Q: An arginine, flanked by a glycine and a second arginine, sits in a loop of an XRE family transcriptional regulator from Parafrankia sp. EUN1f. How does an antibody Fv approach it?

The target sequence is MMAVMASTTVRVDGTEIRRRRIWLRYPQREMAAKIGMDQGYLSRLECGRRDRVSVQMLARIEAHLGRLDEPASTPRPSIPVESS

The starting Fv is VH: EVHLVESGGALVKPGGSLKLSCAASGFTLSNRMLSWVRQTPDKRLEWVATILDDEGNIYYPDSVKGQFTISRDNAKNTLYLQMSSLKSEDTAMYYCSIRKSVSEVYWGQGTSVTVSS VL: DVLMTQTPLSLPVSLGDQASISCKSSQSLLESDGDNYLEWYLQKPGQSPKLLVYKASNRASGVPDRFSGSGSGTDFTLKISRVEAEDLGTYYCFQDVNDPLAFGGGTKLEIK

Predicted complex (target, then binder):
């Protein structure tokens, strides 16, 4: 049985999303397509113009970028990352 | 602290061109939502250009599309507005603004453009 | 285009009065994320605009709690519970949902 509130949204840090995506050299258009997000919305999210996504969308973002409530730990393919 | 300083406003004749600058200090402009907003003599505010990132997300209202070009020089931490084919209707105070987040927006002091024969 | 209509154009007050400013949009400003992307700005004489309220009802940092934004969809209100001299100037609403982005025409808050 599906919960009535299946479209709950959560706040995310779009600046961190952008930082991780760029660190991975992941094109914005390509990531938007893979996670099923409108590229325009991803752009607005990453520049701080928007700050919420559905919990389902957050899961898809984190599958590509790692968990956003932790320091960035996803390895860069060609250059080691020194996380804080 | 974030500090924005516009420059380049001038008196120009109709049909002329002008390039405005907005120099930023206290943060890095790259991949930020940056806008130009003008205030006409009747005190109305009109959005005229936005750049969201360095990946091609640039937007204009129809009233200035093809006439104005927004750009950013990351090495100089400076936002630009190139204006061409200027008309008397373009007379305004031009502000740059930056959105750091949904809750934080900063504006410069403005630079004055007058288009008159 | 989204039309933003502010009333009144001029609002004369005495210090200590309550002030109320209306902003109506021709299209809903409620985004699919559940928030209304309606902002309020104050421009004091000789200054650039400053953000007072974002997402219709949230005060920006440093904004006194006598400022209160409310509304949803197409009808929005900014209230000032006790007007002080530093509140005088022109108030603008702004929508950040649909291009072209648009400001209301402004409401000048001034002393009677």

A: That residue, Arg49, meets H:Met33, H:Arg99 and L:Asp96, while heavy-chain loops also reach the neighbouring helices. H: and L: mark the heavy and light chains, each numbered sequentially; unprefixed residues are the target's. All structures and outcomes here are computed, not measured.

Q: The first round tries H:Arg32→Asn. What happens?

A: Predicted affinity holds level, so the starting design remains the running best. The arginine only grazes Thr15 and Cys47, and asparagine still brushes Cys47, so little seems at stake.

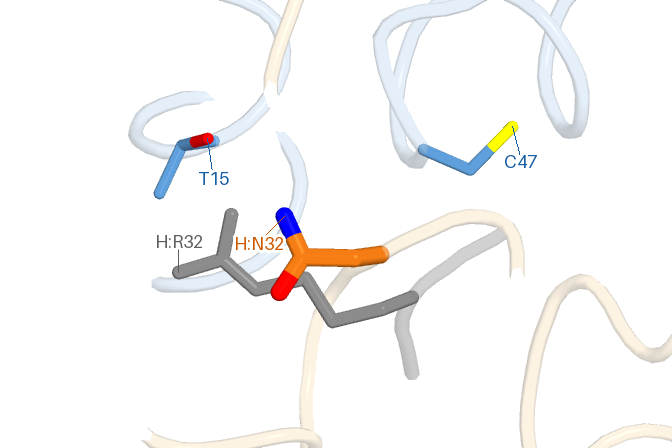
H:Arg32→Asn near Thr15 and Cys47, with the old side chain gray, the new one orange and target residues blue. Each close-up shows one of several predicted models, with close polar atoms joined by dashes; the description keeps to bonds found in a majority of the models.

Q: And H:Leu52→Val/L:Lys55→Arg?

A: Predicted affinity hardly moves, and neither is kept. The shorter valine loosens the contact with Cys47, while arginine preserves the salt bridge to Asp51.

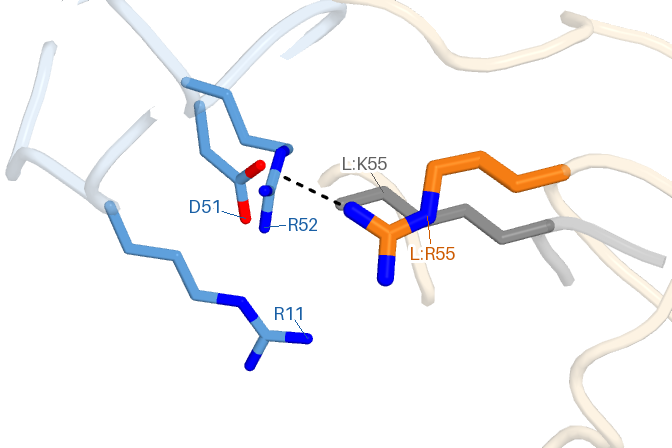
L:Lys55→Arg with Arg11, Asp51 and Arg52.

Q: What about H:Arg32→Ser?

A: Predicted affinity is about the same, and the running best stands. Serine, like asparagine, just skims Cys47, suggesting the long cation is dispensable.

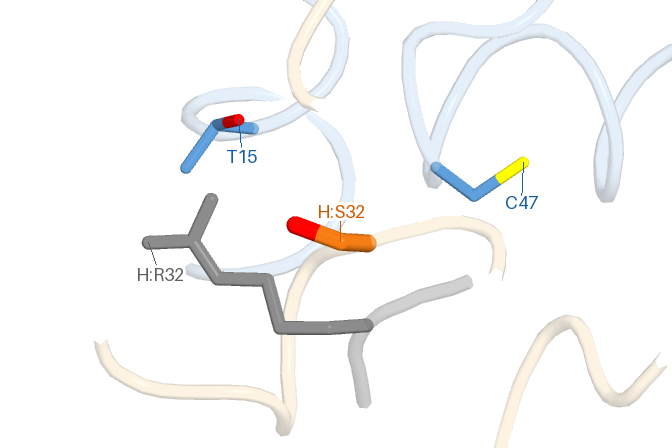
H:Arg32→Ser beside Thr15 and Cys47.

Q: How does H:Asn31→Leu/H:Val102→Arg/L:Asp35→Trp/L:Lys55→Arg fare?

A: Predicted affinity falls sharply, and the set is discarded. No reliable complex emerges, so explanations are tentative. Leucine cannot reproduce the side-chain hydrogen bonding of H:Asn31 at Arg18, and an arginine at H:102 would bring positive charge beside Arg50.

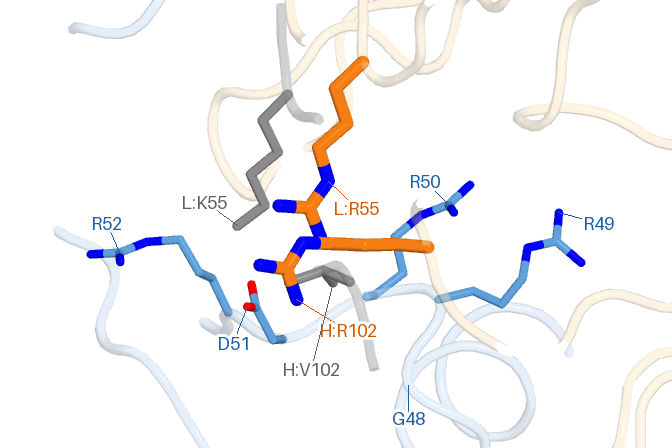
H:Val102→Arg and L:Lys55→Arg by the stretch from Gly48 to Arg52.

Q: Next is H:Lys100→Arg/H:Ser101→Phe/L:Asp33→Gly/L:Asp35→Glu.

A: Predicted affinity is unchanged, so nothing carries forward. Both heavy-chain positions stay at the fringe, near Gly48. Glycine loses the backbone hydrogen bond to Thr9 and the contact with Arg52, but the longer L:Glu35 forms a salt bridge to Arg52, perhaps compensating.

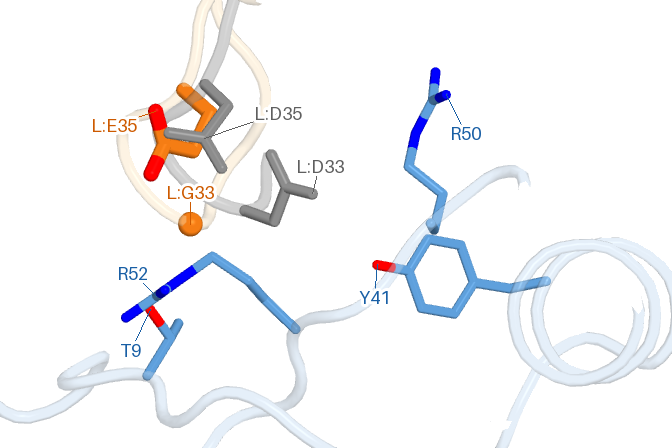
L:Asp33→Gly/L:Asp35→Glu with Thr9, Tyr41, Arg50 and Arg52.

Q: What comes of H:Val102→Met/L:Glu31→Ser?

A: Predicted affinity stays put, as does the running best. Serine gives up salt bridges to Arg44 and Arg50. Methionine loses the backbone hydrogen bond to Gly48 but lies along Arg49, Arg50 and Asp51, which may offset those losses.

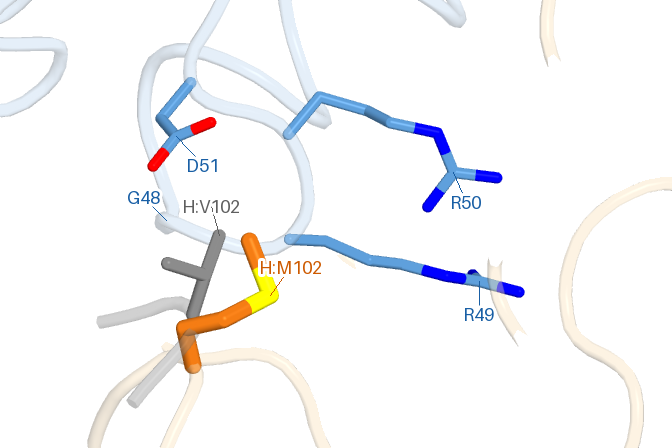
H:Val102→Met with Gly48, Arg49, Arg50 and Asp51.

Q: And H:Asn57→Tyr?

A: There is no real shift in predicted affinity, and it is not kept. Asparagine's hydrogen bonds to Gln28 and Ser43 vanish, and tyrosine finds no lasting partner, so those bonds appear expendable here.

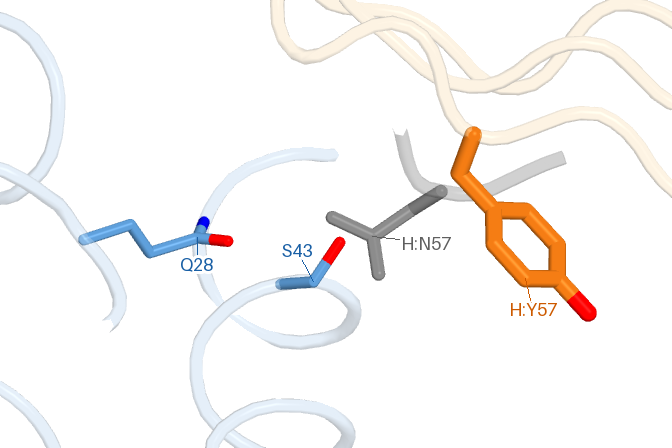
H:Asn57→Tyr near Gln28 and Ser43.

Q: What does L:Glu31→Gln do?

A: Predicted affinity falls steeply, ruling it out, and the binding mode becomes uncertain. A neutral amide cannot form salt bridges with Arg44 and Arg50. Yet serine was tolerated here alongside H:Val102→Met, so lost charge may not be the whole explanation.

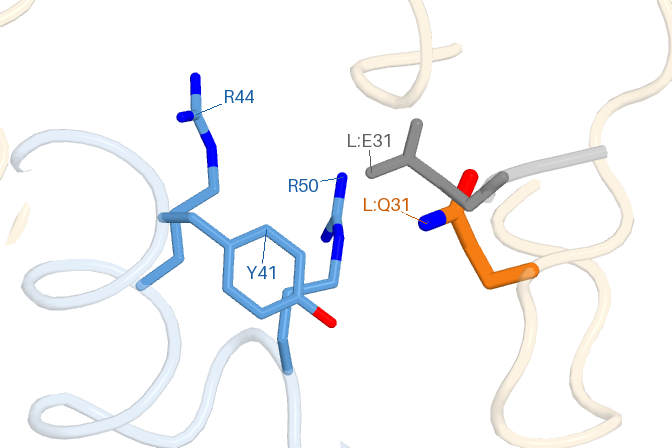
L:Glu31→Gln with Tyr41, Arg44 and Arg50.

Q: How about H:Arg32→Phe/L:Asp96→Tyr?

A: This brings a large fall in predicted affinity, with no dependable placement, and is dropped. L:Asp96 pairs with both Arg49 and Arg50, so exchanging it for a bulky neutral ring is the likelier cause, though the phenylalanine may contribute.

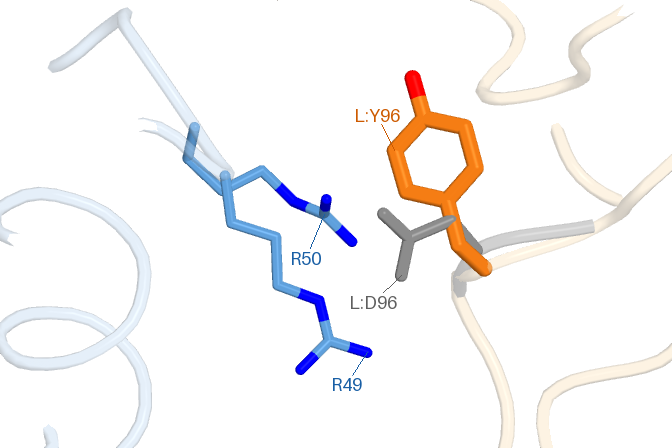
L:Asp96→Tyr laid onto the earlier design's pose, beside Arg49 and Arg50.

Q: Then H:Leu52→Ile/L:Pro100→Asp?

A: Predicted affinity rises, making this the running best. Where leucine rested on Cys47, the β-branched isoleucine settles against Ser43 and Arg44. H:Asp53 gains a hydrogen bond to Gln28, and H:Asn57 one to Gln39. L:100 makes no persistent contact either way, but could influence its loop's shape, so neither mutation takes sole credit.

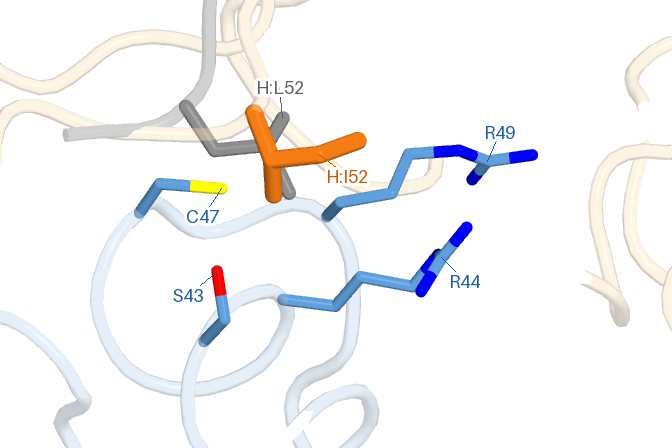
H:Leu52→Ile with Ser43, Arg44, Cys47 and Arg49.

Q: What follows from H:Arg99→Ser?

A: Again predicted affinity rises, and the serine joins the running best. The old arginine pressed its positive charge against Arg49. Serine keeps the contact and adds a hydrogen bond, plausibly replacing repulsion with attraction. H:Val102 now also lies against Arg49, and L:Asp96 gains a salt bridge to Arg44.

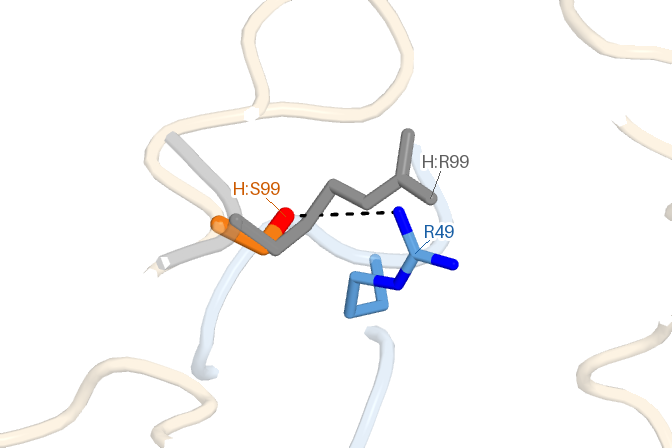
H:Arg99→Ser beside Arg49.

Q: And H:Asn57→Glu/L:Asp33→Asn/L:Phe94→Pro/L:Asp99→Asn?

A: Predicted affinity falls a long way, so all are rejected. H:Glu57 keeps the hydrogen bond to Gln39 but not those to Gln28 and Ser43. L:Asn33 still bonds to Tyr41 without nestling against it, and L:Asn99 reduces a salt bridge with Arg44 to a hydrogen bond. Proline removes a faint contact with Arg49 and may distort its loop. The blame cannot be divided.

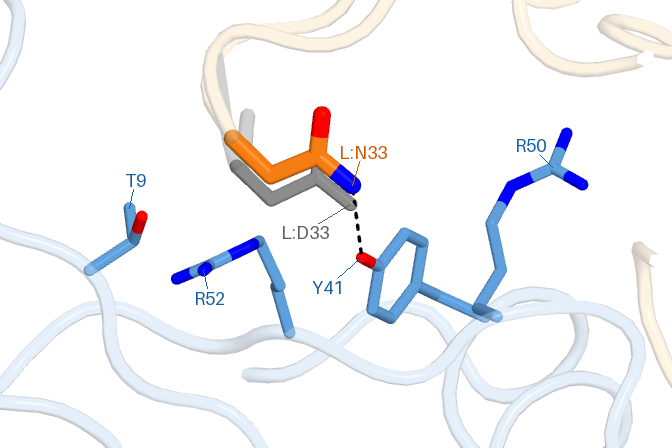
L:Asp33→Asn with Thr9, Tyr41, Arg50 and Arg52.

Q: What of H:Leu29→Ile/H:Arg32→Lys/H:Leu34→Met/L:Leu101→Phe?

A: Predicted affinity rises, and the whole set enters the running best. Lysine donates a hydrogen bond to the Cys47 backbone, which arginine merely brushed. H:29 and H:34 stay off the target, and L:101 only grazes Arg44 before and after. The new bond may help, but so might subtler loop packing.

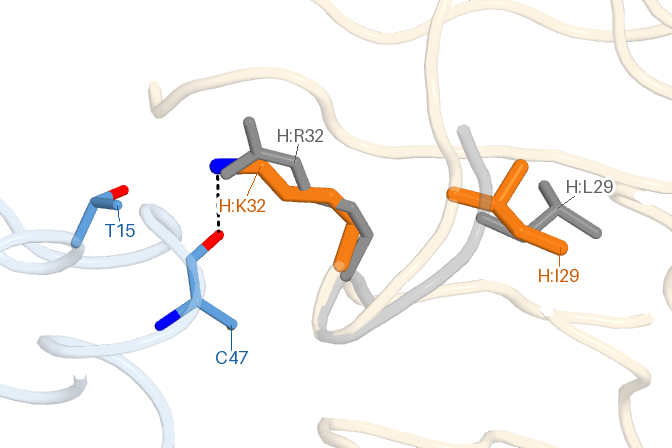
H:Arg32→Lys and H:Leu29→Ile, shown with Thr15 and Cys47.

Q: How does L:Tyr37→Met turn out?

A: It leaves predicted affinity level and is not adopted. Methionine leans on Arg50 as tyrosine does, suggesting this contact needs no aromatic ring.

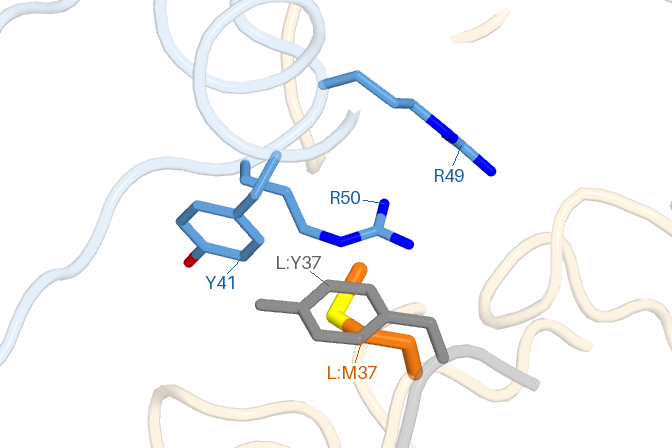
L:Tyr37→Met with Tyr41, Arg49 and Arg50.

Q: And H:Asn31→Glu/H:Lys32→Phe/H:Val102→Glu/L:Tyr37→Glu?

A: Predicted affinity falls, and the running best stands. H:Glu31 and L:Glu37 form salt bridges with Arg18 and Arg50, but phenylalanine loses the bond to Cys47. H:Glu102 keeps the backbone link to Gly48 while abandoning valine's close fit and placing negative charge near Asp51. Together these costs seem to outweigh the new ion pairs.

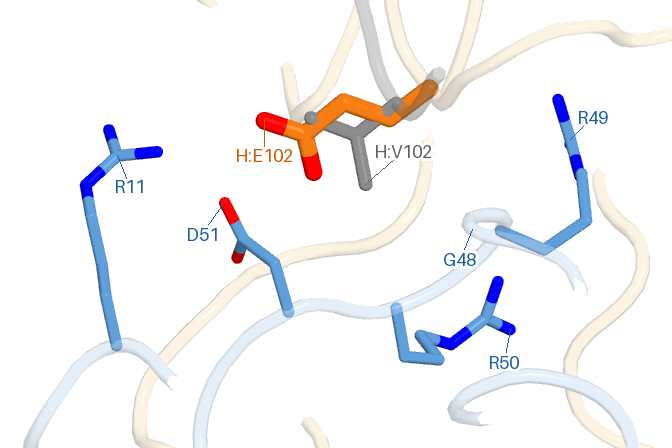
H:Val102→Glu with Arg11 and the stretch from Gly48 to Asp51.

Q: What happens with H:Asp53→Gln/L:Glu39→Gln?

A: Predicted affinity falls heavily, and both are discarded. H:Gln53 still bonds to Gln28 but trades Ser43 for Arg18. L:Gln39 scarcely reaches Arg49, where glutamate made a salt bridge. Leaving that arginine less compensated is a plausible cause, though the mutations are not separated.

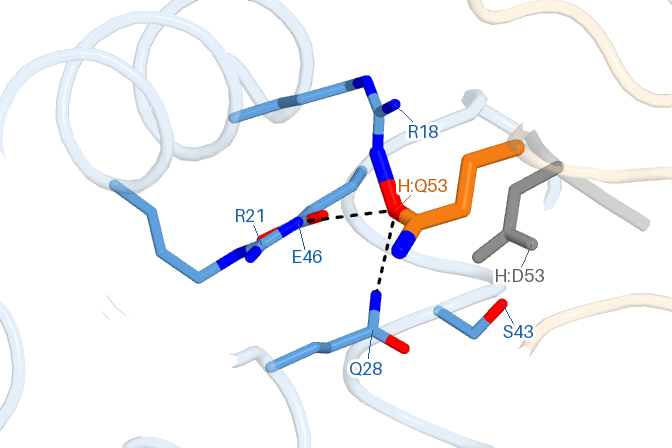
H:Asp53→Gln with Arg18, Arg21, Gln28, Ser43 and Glu46.

Q: What about H:Asn57→Ser/H:Val102→Leu?

A: The pair makes predicted affinity fall and is set aside. The shorter serine loses the hydrogen bonds to Gln28, Gln39 and Ser43. Leucine retains contact with Arg49 but loses Arg50, Asp51 and the Gly48 backbone bond. Each position tolerated a replacement earlier, so the combination or the altered background may matter.

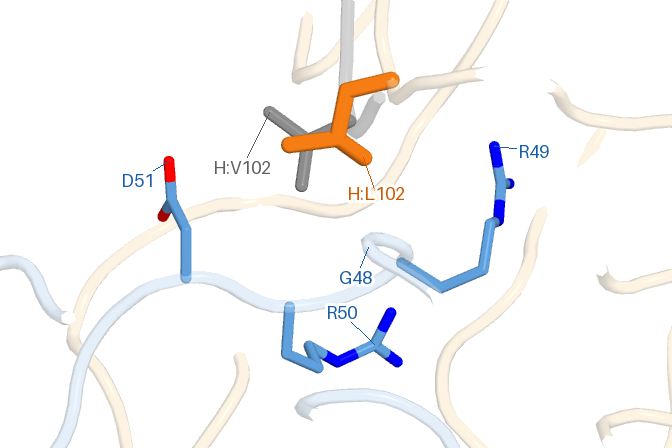
H:Val102→Leu with Gly48, Arg49, Arg50 and Asp51.

Q: And H:Glu55→Lys/H:Ser101→Gly?

A: Predicted affinity falls, so neither is kept. Glutamate bridges Arg18 and Arg21 and rests on Gln28, whereas lysine makes no sustained contact, probably repelled by the arginines. H:101 stays peripheral, although glycine could loosen its loop.

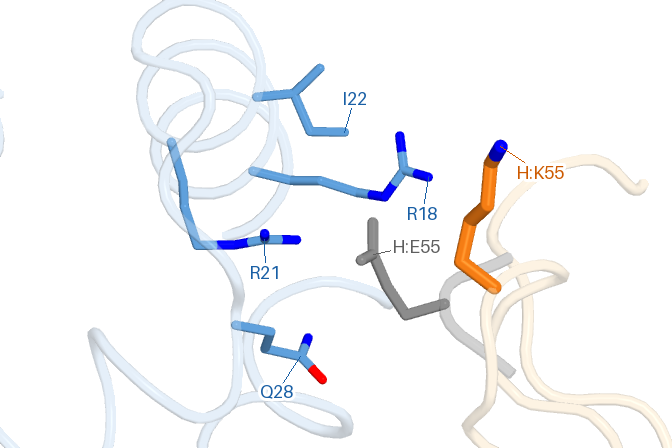
H:Glu55→Lys with Arg18, Arg21, Ile22 and Gln28.

Q: Which design comes out best overall?

A: The one carrying H:Leu29→Ile/H:Arg32→Lys/H:Leu34→Met/H:Leu52→Ile/H:Arg99→Ser/L:Pro100→Asp/L:Leu101→Phe. Its predicted affinity is far above the start's, and its interface is modelled with confidence.

Its sequence is VH: EVHLVESGGALVKPGGSLKLSCAASGFTISNKMMSWVRQTPDKRLEWVATIIDDEGNIYYPDSVKGQFTISRDNAKNTLYLQMSSLKSEDTAMYYCSISKSVSEVYWGQGTSVTVSS VL: DVLMTQTPLSLPVSLGDQASISCKSSQSLLESDGDNYLEWYLQKPGQSPKLLVYKASNRASGVPDRFSGSGSGTDFTLKISRVEAEDLGTYYCFQDVNDDFAFGGGTKLEIK

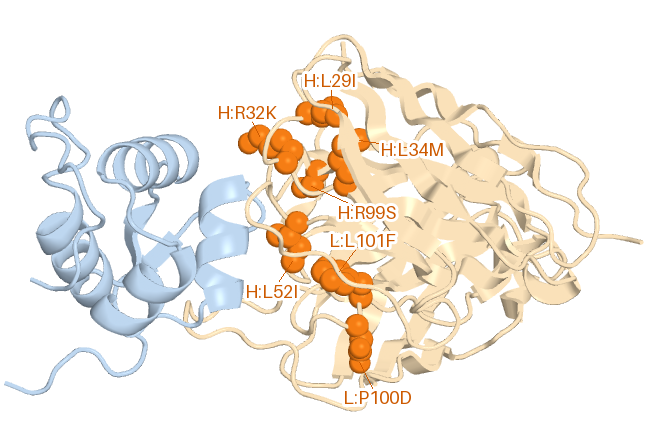
The final complex, with the target pale blue, the binder pale orange and side chains that differ from the start as orange spheres.

Q: So what does this target want from a binder?

A: The predictions favor well-placed acids facing its arginines: L:Asp96 for Arg44, Arg49 and Arg50, L:Glu39 for Arg49, L:Glu31 for Arg50, L:Asp99 for Arg44, and H:Glu55 for Arg18 and Arg21. Beside Arg49 they prefer a small, neutral hydrogen-bonding residue at H:99, the only gain traced to a single mutation.

Compact hydrophobic side chains complete the fit, with H:Ile52 against Ser43 and Arg44, and H:Val102 along the loop from Gly48 to Asp51. H:Lys32 reaches the Cys47 backbone, L:Lys55 pairs with Asp51, and H:Asp53 and H:Asn57 bond to Gln28 and Ser43, though most of these roles are inferred from combined mutations.

The predictions argue against positive charge beside the arginines, against neutralizing the acids that hold them, and against adding acids indiscriminately, especially near Asp51.